# Shaping a nanobody against a Ramlibacter DNA-deoxyinosine glycosylase

Target glycosylase: MGRTDTSDAGESRSSRSFHSISRPDARVLVLGTLPGERSLACGEYYAHPQNRFWSIVGDVLGFDPLGPYEERVMQILDHRIALWDVCAAAERPGSLDTSIRTATVVSNDFSAFFAEHPEIVRVCFNGQQAAKLFLRLVRGSLPTELRCEWVTLPSTSPANAAIPFEEKRRVWAHALLNTSP

Starting nanobody: EVQLVESGGGLVQPGGSLRLSCAASGRTFVVFIMGWYRQAPGKGRELVAGIRVFSNSTGYADSVKGRFTISRDNAKNTLYLQMNSLRPEDTAVYYCAFANSYDSDYSEEDFDYWGQGTLVTVSS

Structure prediction before any mutation:
């Protein structure tokens, strides 16, 4: 899928997220903060070779994390999982979530998104920065009748090296698979 | 929807023991961190003990180390605080709290669910 990119002059870099991967029957939404440089260049979610998202989710859901991107996306959708990011646009000098200049953040339109995906019962934040930005910029504007569990997961980014892969896998499995009423 | 209910508080003499329990009810929810906080009259609420669900790593306020033990039920979502060698300064309302943020540092703001509290009075 193509990507949308907006560039500013000079040292200030403005990055834009790309479209969600979703179907109307999604039950779980996974949110990053803003796509990394490799992901923006490829037009693919979590494209950095050292990002553990695909290896974790493939293991949890039972598909090949090294298969073609389009097949991995179909597996996510078939398990009723949607992918997106909190920020539609933001300035980020560098590629780390901690480099995001929070005053520049434009969030995605989550009111419209949740209206189009009425079966979502859980939002999983891939990392604490995504959760903090969502709480500050988005949560207060959502309809009060929205009944959704907000869960913050350990980041799959290679920058989060302190948590062992197996612990991340167990935590992600717990959050992705435990959605029954 | 999700409710936390503490029990086990009461009046006890110095040196005595109490065991607090915290039961969760309502819909299924994800929890990564469980904790006990307390608030003495006229004071702010302070962390007493915490436990991380996936590692079982525990932490304690210095004032209770060696006297209090936090634990959880293997069936999950039930939390305990064993309080031994109680002192008058342990008198407070005790609250259980659960967080669904994996990376929390036990900051009060990170806890998503709170009980109503149970009173512990240590008096001769």
């Amino acid at each position: 899928m193509g990507r949308t990119d907006t560039s500013d002059a000079g040292e200030s870099r403005s990055s834009r997220s790309f479209h969600s991967i979703s179907r109307p029957d999604a039950r779980v939404l996974v949110l990053g903060t803003l796509p990394g440089e490799r992901s923006l260049a490829c037009g693919e979610y979590y494209a950095h070779p050292q990002n553990r998202f695909w290896s974790i989710v493939g293991d949890v859901l039972g598909f090949d994390p090294l298969g073609p991107y389009e097949e991995r996306v179909m597996q996510i959708l078939d398990h009723r999982i949607a992918l997106w990011d909190v920020c539609a646009a933001a300035e980020r000098p560098g590629s780390l979530d901690t480099s995001i200049r929070t005053a520049t953040v434009v969030s995605n339109d989550f009111s419209a998104f949740f209206a189009e995906h009425p079966e979502i019962v859980r939002v999983c934040f891939n990392g604490q920065q995504a959760a903090k930005l969502f709480l500050r910029l988005v949560r207060g504007s959502l309809p009060t009748e929205l009944r959704c569990e907000w869960v913050t997961l350990p980041s799959t980014s290679p920058a989060n090296a302190a948590i062992p892969f197996e612990e991340k896998r167990r935590v992600w499995a717990h959050a992705l698979l435990n959605t029954s009423p | 929807e999700v409710q936390l209910v503490e029990s086990g508080g009461g009046l006890v003499q110095p040196g005595g023991s109490l065991r607090l329990s915290c039961a969760a009810s309502g819909r299924t929810f994800v929890v990564f961190i469980m904790g006990w906080y307390r608030q003495a009259p006229g004071k702010g609420r302070e962390l007493v003990a915490g436990i991380r669900v996936f590692s079982n790593s525990t932490g304690y306020a210095d004032s209770v180390k060696g006297r209090f033990t936090i634990s959880r039920d293997n069936a999950k979502n039930t939390l305990y605080l064993q309080m031994n060698s109680l002192r008058p300064e342990d008198t407070a309302v005790y609250y259980c709290a659960f967080a669904n943020s994996y990376d929390s540092d036990y900051s009060e703001e990170d806890f998503d669910y709170w009980g109503q509290g149970t009173l512990v009075t240590v008096s001769s």

The site centres on a target strand running from E149 to L153 and a neighbouring helix carrying E167, R170, V171 and H174. The nanobody reaches it with all three binding loops, CDR1, CDR2 and CDR3. Numbering is sequential along each chain and follows no antibody scheme.

All structures and binding effects described here are computed, and none has been measured. Each variant is made from the best design so far, the incumbent, and compared with it.

## The strand and its neighbouring helix

Variant 1. What does V30->Y + N100->K do? In CDR1, V30 rests against target R122, E149, V151 and H174 and makes a backbone hydrogen bond to E149. In CDR3, N100 hydrogen-bonds to the backbone of target W150 and pairs backbone to backbone with T152.

Prediction: The variant is a far poorer predicted binder, with no reliable bound structure. Crowding by tyrosine or the new charge could be responsible, but this pair cannot separate them.

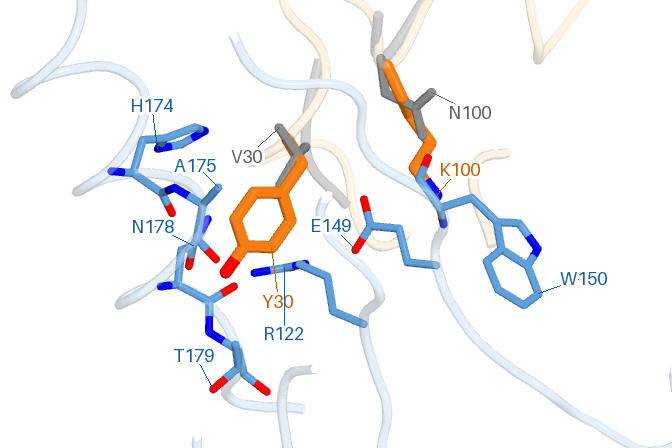
V30->Y + N100->K laid onto the incumbent's pose, with old side chains gray, new ones orange and target residues, including R122, E149, W150 and H174, blue. Each close-up shows one of several predicted models, with close polar atoms joined by dashes; some don't hold up in repeat predictions, and the text doesn't count them.

Variant 2. Binder S101, in CDR3, only grazes target Q128 and T152. How does S101->L fare?

Prediction: Predicted affinity decreases, and the nanobody's placement becomes uncertain. Leucine may be too bulky or too nonpolar for a spot between these polar neighbours.

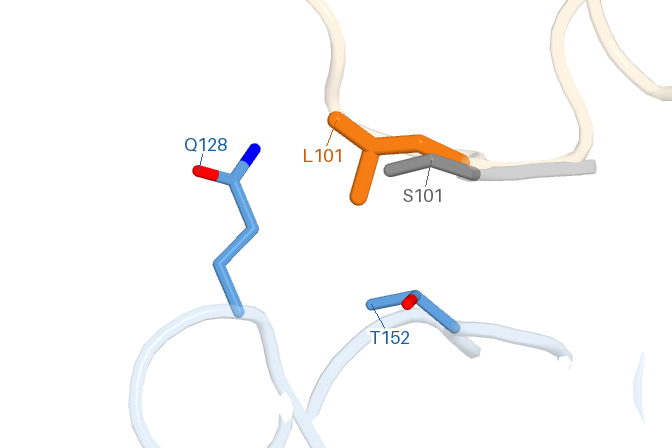
S101->L beside target Q128 and T152.

Variant 3. What follows from R27->S + Y102->I? In CDR1, R27 brushes target E149. In CDR3, Y102 pairs with the backbone of target T152, hydrogen-bonds to E167 and lies against L153, P154, I163, E167 and V171.

Prediction: These changes are expected to reduce affinity greatly, and no convincing complex emerges. Losing the well-connected tyrosine is the likelier cause, although the serine may contribute.

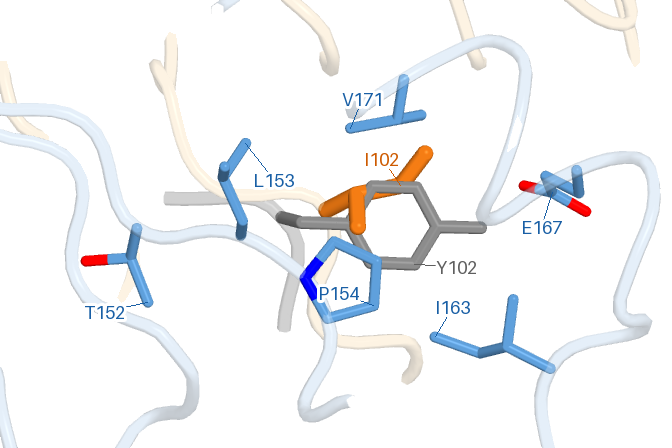
Y102->I among target T152, L153, P154, I163, E167 and V171.

Variant 4. Binder Y102 touches both the acidic target E167 and the nonpolar residues around it. What about Y102->R alone?

Prediction: Predicted affinity decreases sharply, leaving no dependable pose. Arginine could in principle pair with a glutamate, but it probably substitutes poorly for an aromatic ring against target P154, I163 and V171.

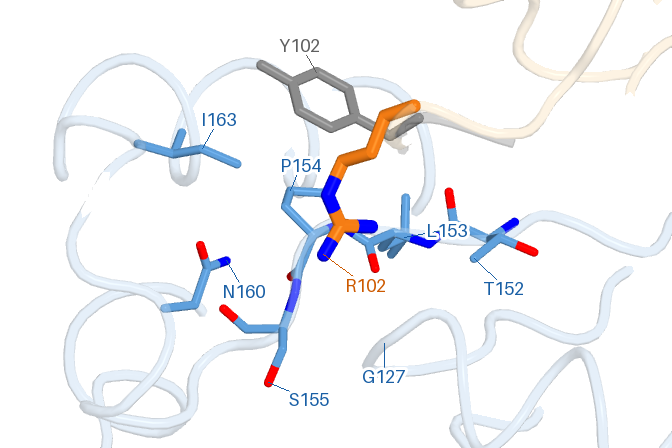
Y102->R laid onto the incumbent's pose, near target T152, L153, P154 and I163.

Variant 5. The neutral side chain of binder N100 bonds to the backbone of target W150. What is the effect of N100->E?

Prediction: This is a much poorer predicted binder, and its contacts cannot be read with confidence. Glutamate may be repelled by nearby target E149, or may be costly to strip of water against the strand.

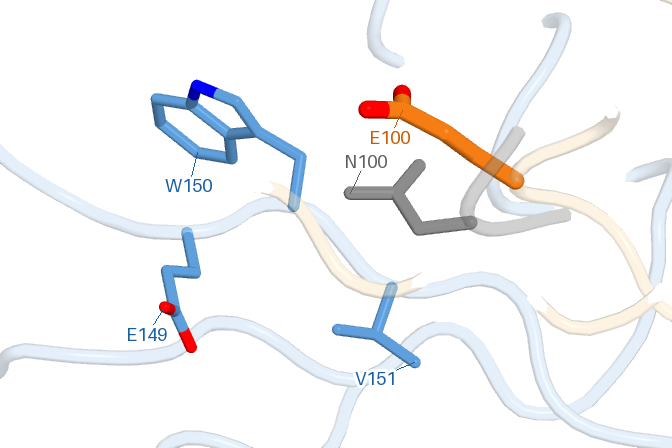
N100->E beside target E149, W150 and V151.

Variant 6. How does the opposite charge, N100->K, do in place of the same link to target W150?

Prediction: Lysine is also expected to reduce affinity greatly, with no settled placement. It therefore suffices for a loss like that of variant 1, leaving the effect of V30->Y unknown. Since both signs fare badly, burying a charge may be the difficulty.

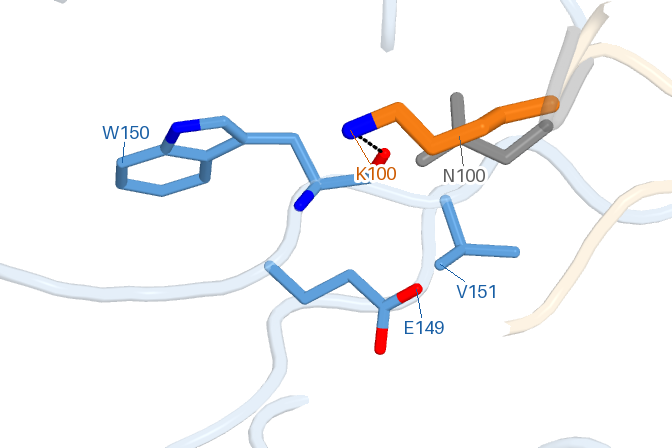
N100->K beside target E149, W150 and V151.

## The helix face and the adjoining strand

Variant 7. What comes of R27->H + F54->L? Binder R27 has only a light contact with target E149, while F54, in CDR2, lies on target R170, V171 and H174.

Prediction: Predicted affinity is about unchanged, so the incumbent stays. L54 keeps the same helix partners, and H27 has no lasting contact. Target H174 gains a backbone hydrogen bond from binder V31 and packing from F32. Meanwhile, binder E1 loses its salt bridge to target R147, and N100 and Y102 lose their backbone bonds to target T152. These shifts may offset each other.

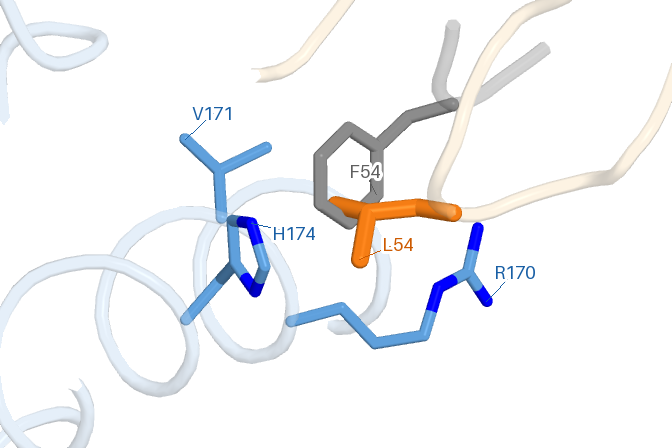
F54->L against target R170, V171 and H174.

Variant 8. With binder F54 on that helix and S101 just reaching target Q128 and T152, what does F54->W + S101->T do?

Prediction: The pair is expected to enhance affinity and becomes the incumbent. W54 covers target R170, V171 and H174, T101 sits more firmly against Q128 and T152, and binder D112 gains a salt bridge to target R139. The broader ring and the added methyl group could both improve the fit, but neither is tested alone.

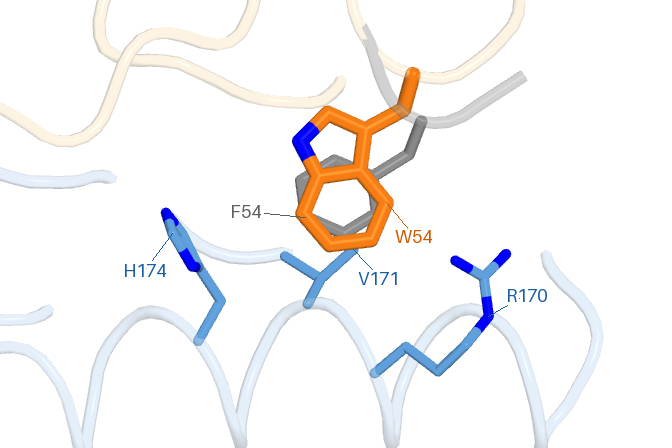
F54->W against target R170, V171 and H174.

## Around target V151

Variant 9. Binder N100 still bonds to the backbones of target W150 and T152. What happens with the similarly shaped N100->D?

Prediction: Predicted affinity decreases steeply, and no trustworthy complex is found. Aspartate keeps the size of asparagine but adds a charge and cannot donate a side-chain hydrogen bond, which points to chemistry more than bulk.

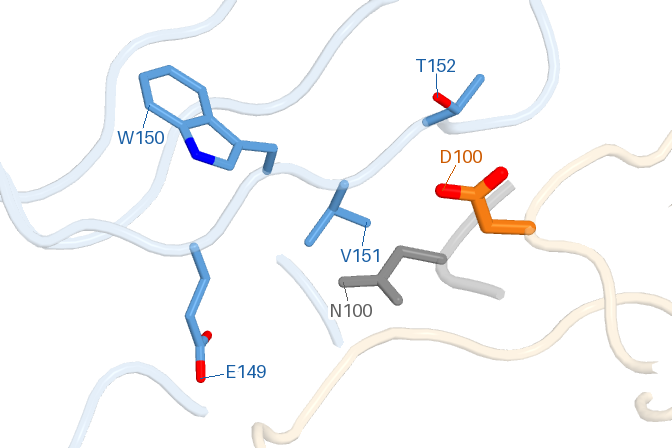
N100->D beside target E149, W150, V151 and T152.

Variant 10. How does F32->V + E109->D fare? In CDR1, F32 presses on target V151, L153 and V171. In CDR3, E109 skims target K132 and L135.

Prediction: The result is a far poorer predicted binder whose position is unresolved. Valine may be too small to span the nonpolar patch between strand and helix, though the shorter acid could also matter.

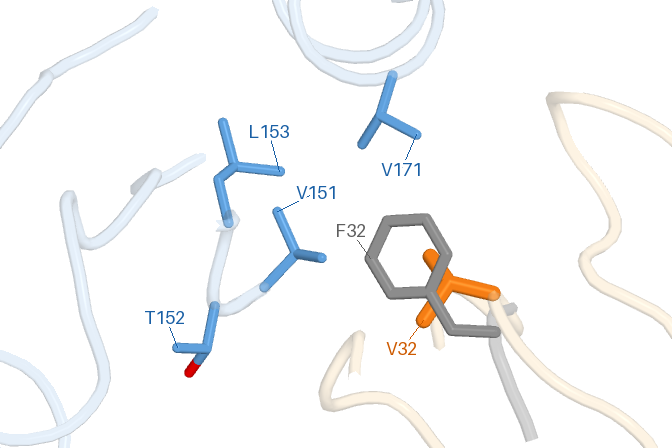
F32->V near target V151, T152, L153 and V171.

Variant 11. What does N100->Q do, lengthening the binder amide that bonds to the backbone of target W150?

Prediction: Predicted affinity increases, making this the incumbent. Q100 gives up the W150 bond, hydrogen-bonds to target E149, rests against E149 and V151, and keeps the backbone pairing with T152. Binder R27 also settles against target E149. The contrast with the similarly sized glutamate suggests that neutrality matters here.

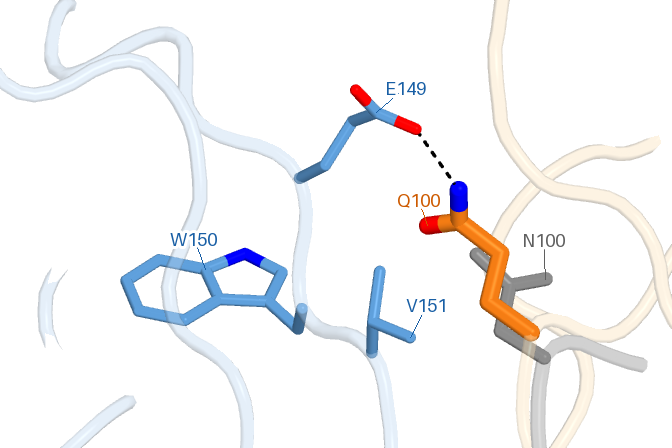
N100->Q beside target E149, W150 and V151.

Variant 12. The side chain of binder Q100 now bonds to target E149 and touches V151. What if Q100->A trims it to a methyl group?

Prediction: The alanine variant is a better predicted binder and takes over as incumbent. A100 retains the contact with target V151 and the backbone bond to T152, while its E149 contacts and the packing of binder R27 on E149 disappear. The contacts alone do not explain the gain. Perhaps a small nonpolar group is cheaper to bury than an amide.

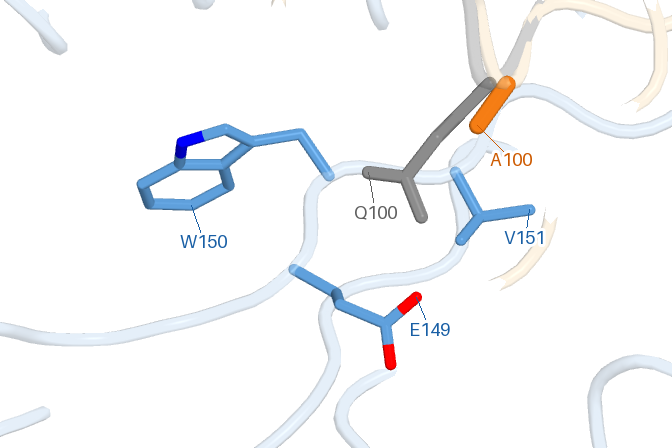
Q100->A beside target E149, W150 and V151.

## The nonpolar patch and its polar rim

Variant 13. What is the effect of T28->V + Y102->F? In CDR1, T28 now only grazes target E149. Binder Y102 lies against target P154, I163, E167 and V171, with hydrogen bonds to E167 and the T152 backbone.

Prediction: The pair is expected to reduce affinity greatly. V28 remains a marginal contact, and F102 keeps the packing and backbone pairing but lacks the bond to target E167. This implicates the tyrosine hydroxyl, although an effect of V28 cannot be excluded.

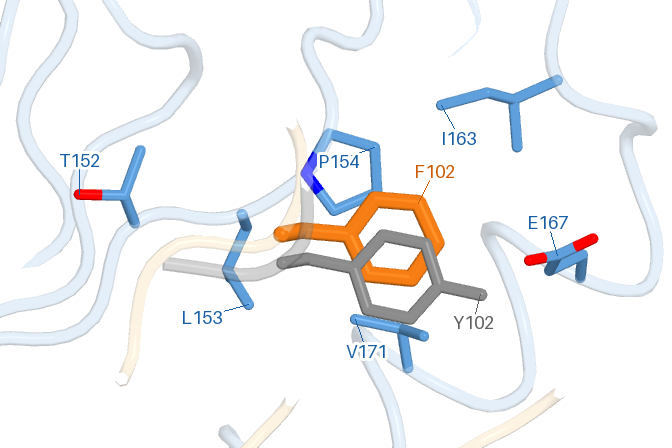
Y102->F among target T152, P154, I163, E167 and V171.

Variant 14. Binder T101 sits against target Q128 and T152, and Y102 occupies the patch beside target E167. What follows when T101->Y + Y102->W enlarges both?

Prediction: Predicted affinity decreases by a wide margin, without a credible bound arrangement. The larger rings may crowd the strand pairing, and tryptophan lacks the hydroxyl that reaches target E167. Either change could be responsible.

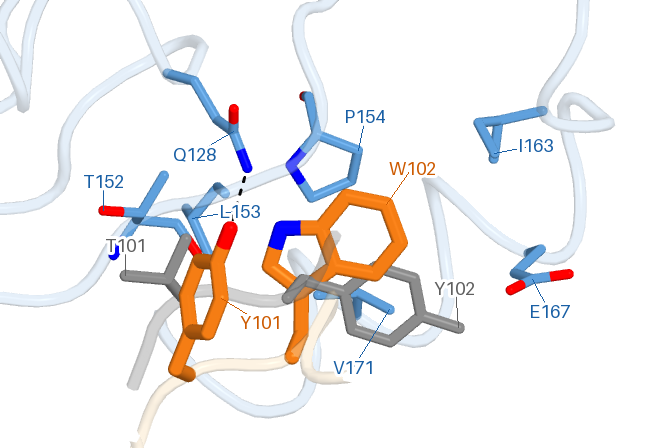
T101->Y + Y102->W near target Q128, T152, P154, I163 and E167.

Variant 15. In the incumbent, binder R27 forms a salt bridge with target E149, and D112, in CDR3, forms one with target R139. What does R27->E + D112->K do?

Prediction: Reversing these charges gives a poorer predicted binder. E27 has no persistent partner, K112 merely brushes target W150, and binder E109 loses its packing on target L135. The missing salt bridges plausibly explain the decline, though their separate shares are unknown.

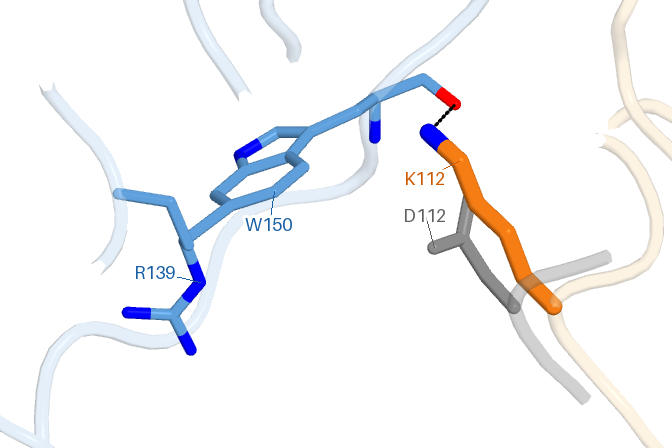
D112->K near target R139 and W150.

Variant 16. Binder T101 contacts target Q128 and T152. How does T101->I fare, keeping the branched shape without the hydroxyl?

Prediction: Isoleucine is expected to reduce affinity. It still meets target T152 but no longer rests on Q128. Together with the leucine result, this suggests that the position prefers a small polar side chain.

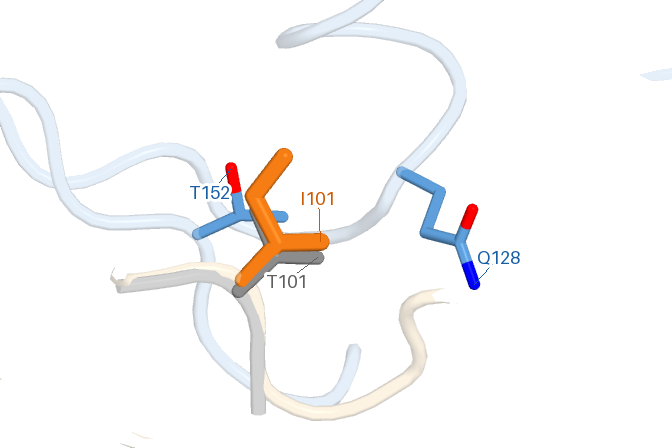
T101->I beside target Q128 and T152.

Variant 17. Binder F32 lies across target V151, L153, V171 and H174. What happens with F32->K?

Prediction: Predicted affinity decreases greatly, and the bound geometry is uncertain. This single change supports the importance of the ring, probably because a flexible, charged side chain is a poor match for a largely nonpolar surface.

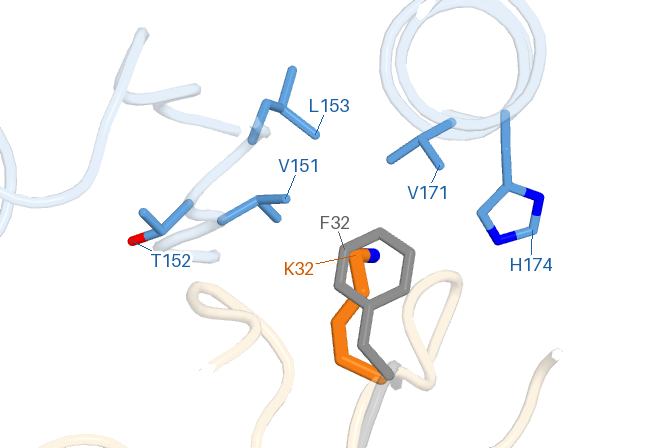
F32->K laid onto the incumbent's pose, near target V151, L153, V171 and H174.

## The whole interface

The best design overall is variant 12, which carries F54->W + N100->A + S101->T relative to the start. It is a far better predicted binder than the starting nanobody, and its interface is modelled with confidence.

Final nanobody: EVQLVESGGGLVQPGGSLRLSCAASGRTFVVFIMGWYRQAPGKGRELVAGIRVWSNSTGYADSVKGRFTISRDNAKNTLYLQMNSLRPEDTAVYYCAFAATYDSDYSEEDFDYWGQGTLVTVSS

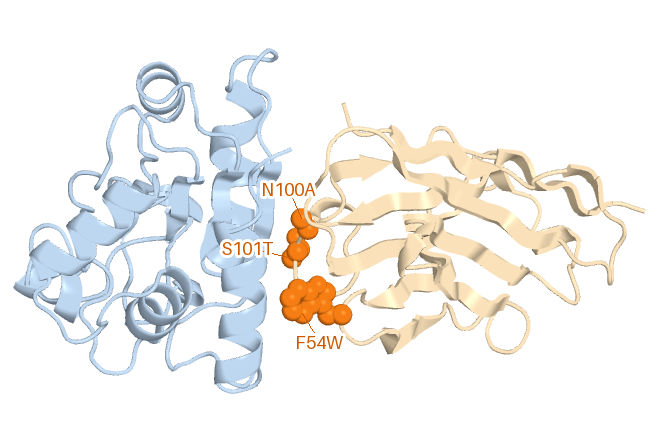
The final complex, with the target pale blue, the binder pale orange and the side chains that differ from the start as orange spheres.

The predictions favor a CDR3 that pairs with the backbone of target T152 through binder positions 100 and 102. Position 100 does best uncharged, with alanine ahead of glutamine and glutamine ahead of asparagine. Position 101 suits a small polar residue such as threonine beside target Q128. At 102, tyrosine offers both a ring for target P154, I163 and V171 and a hydroxyl for E167.

Around this core, the favored design keeps binder V30 and the aromatic F32 on target V151 and H174. It places a hydrophobic side chain at 54 along the helix, tryptophan in the best case, although that position is only ever changed alongside another. At the rim, binder E1, R27 and D112 complement the charges of target R147, E149 and R139, respectively.

The predictions argue against either charge at binder position 100, larger nonpolar side chains at 101, replacing F32 or Y102, and reversing the charges at 27 and 112 together.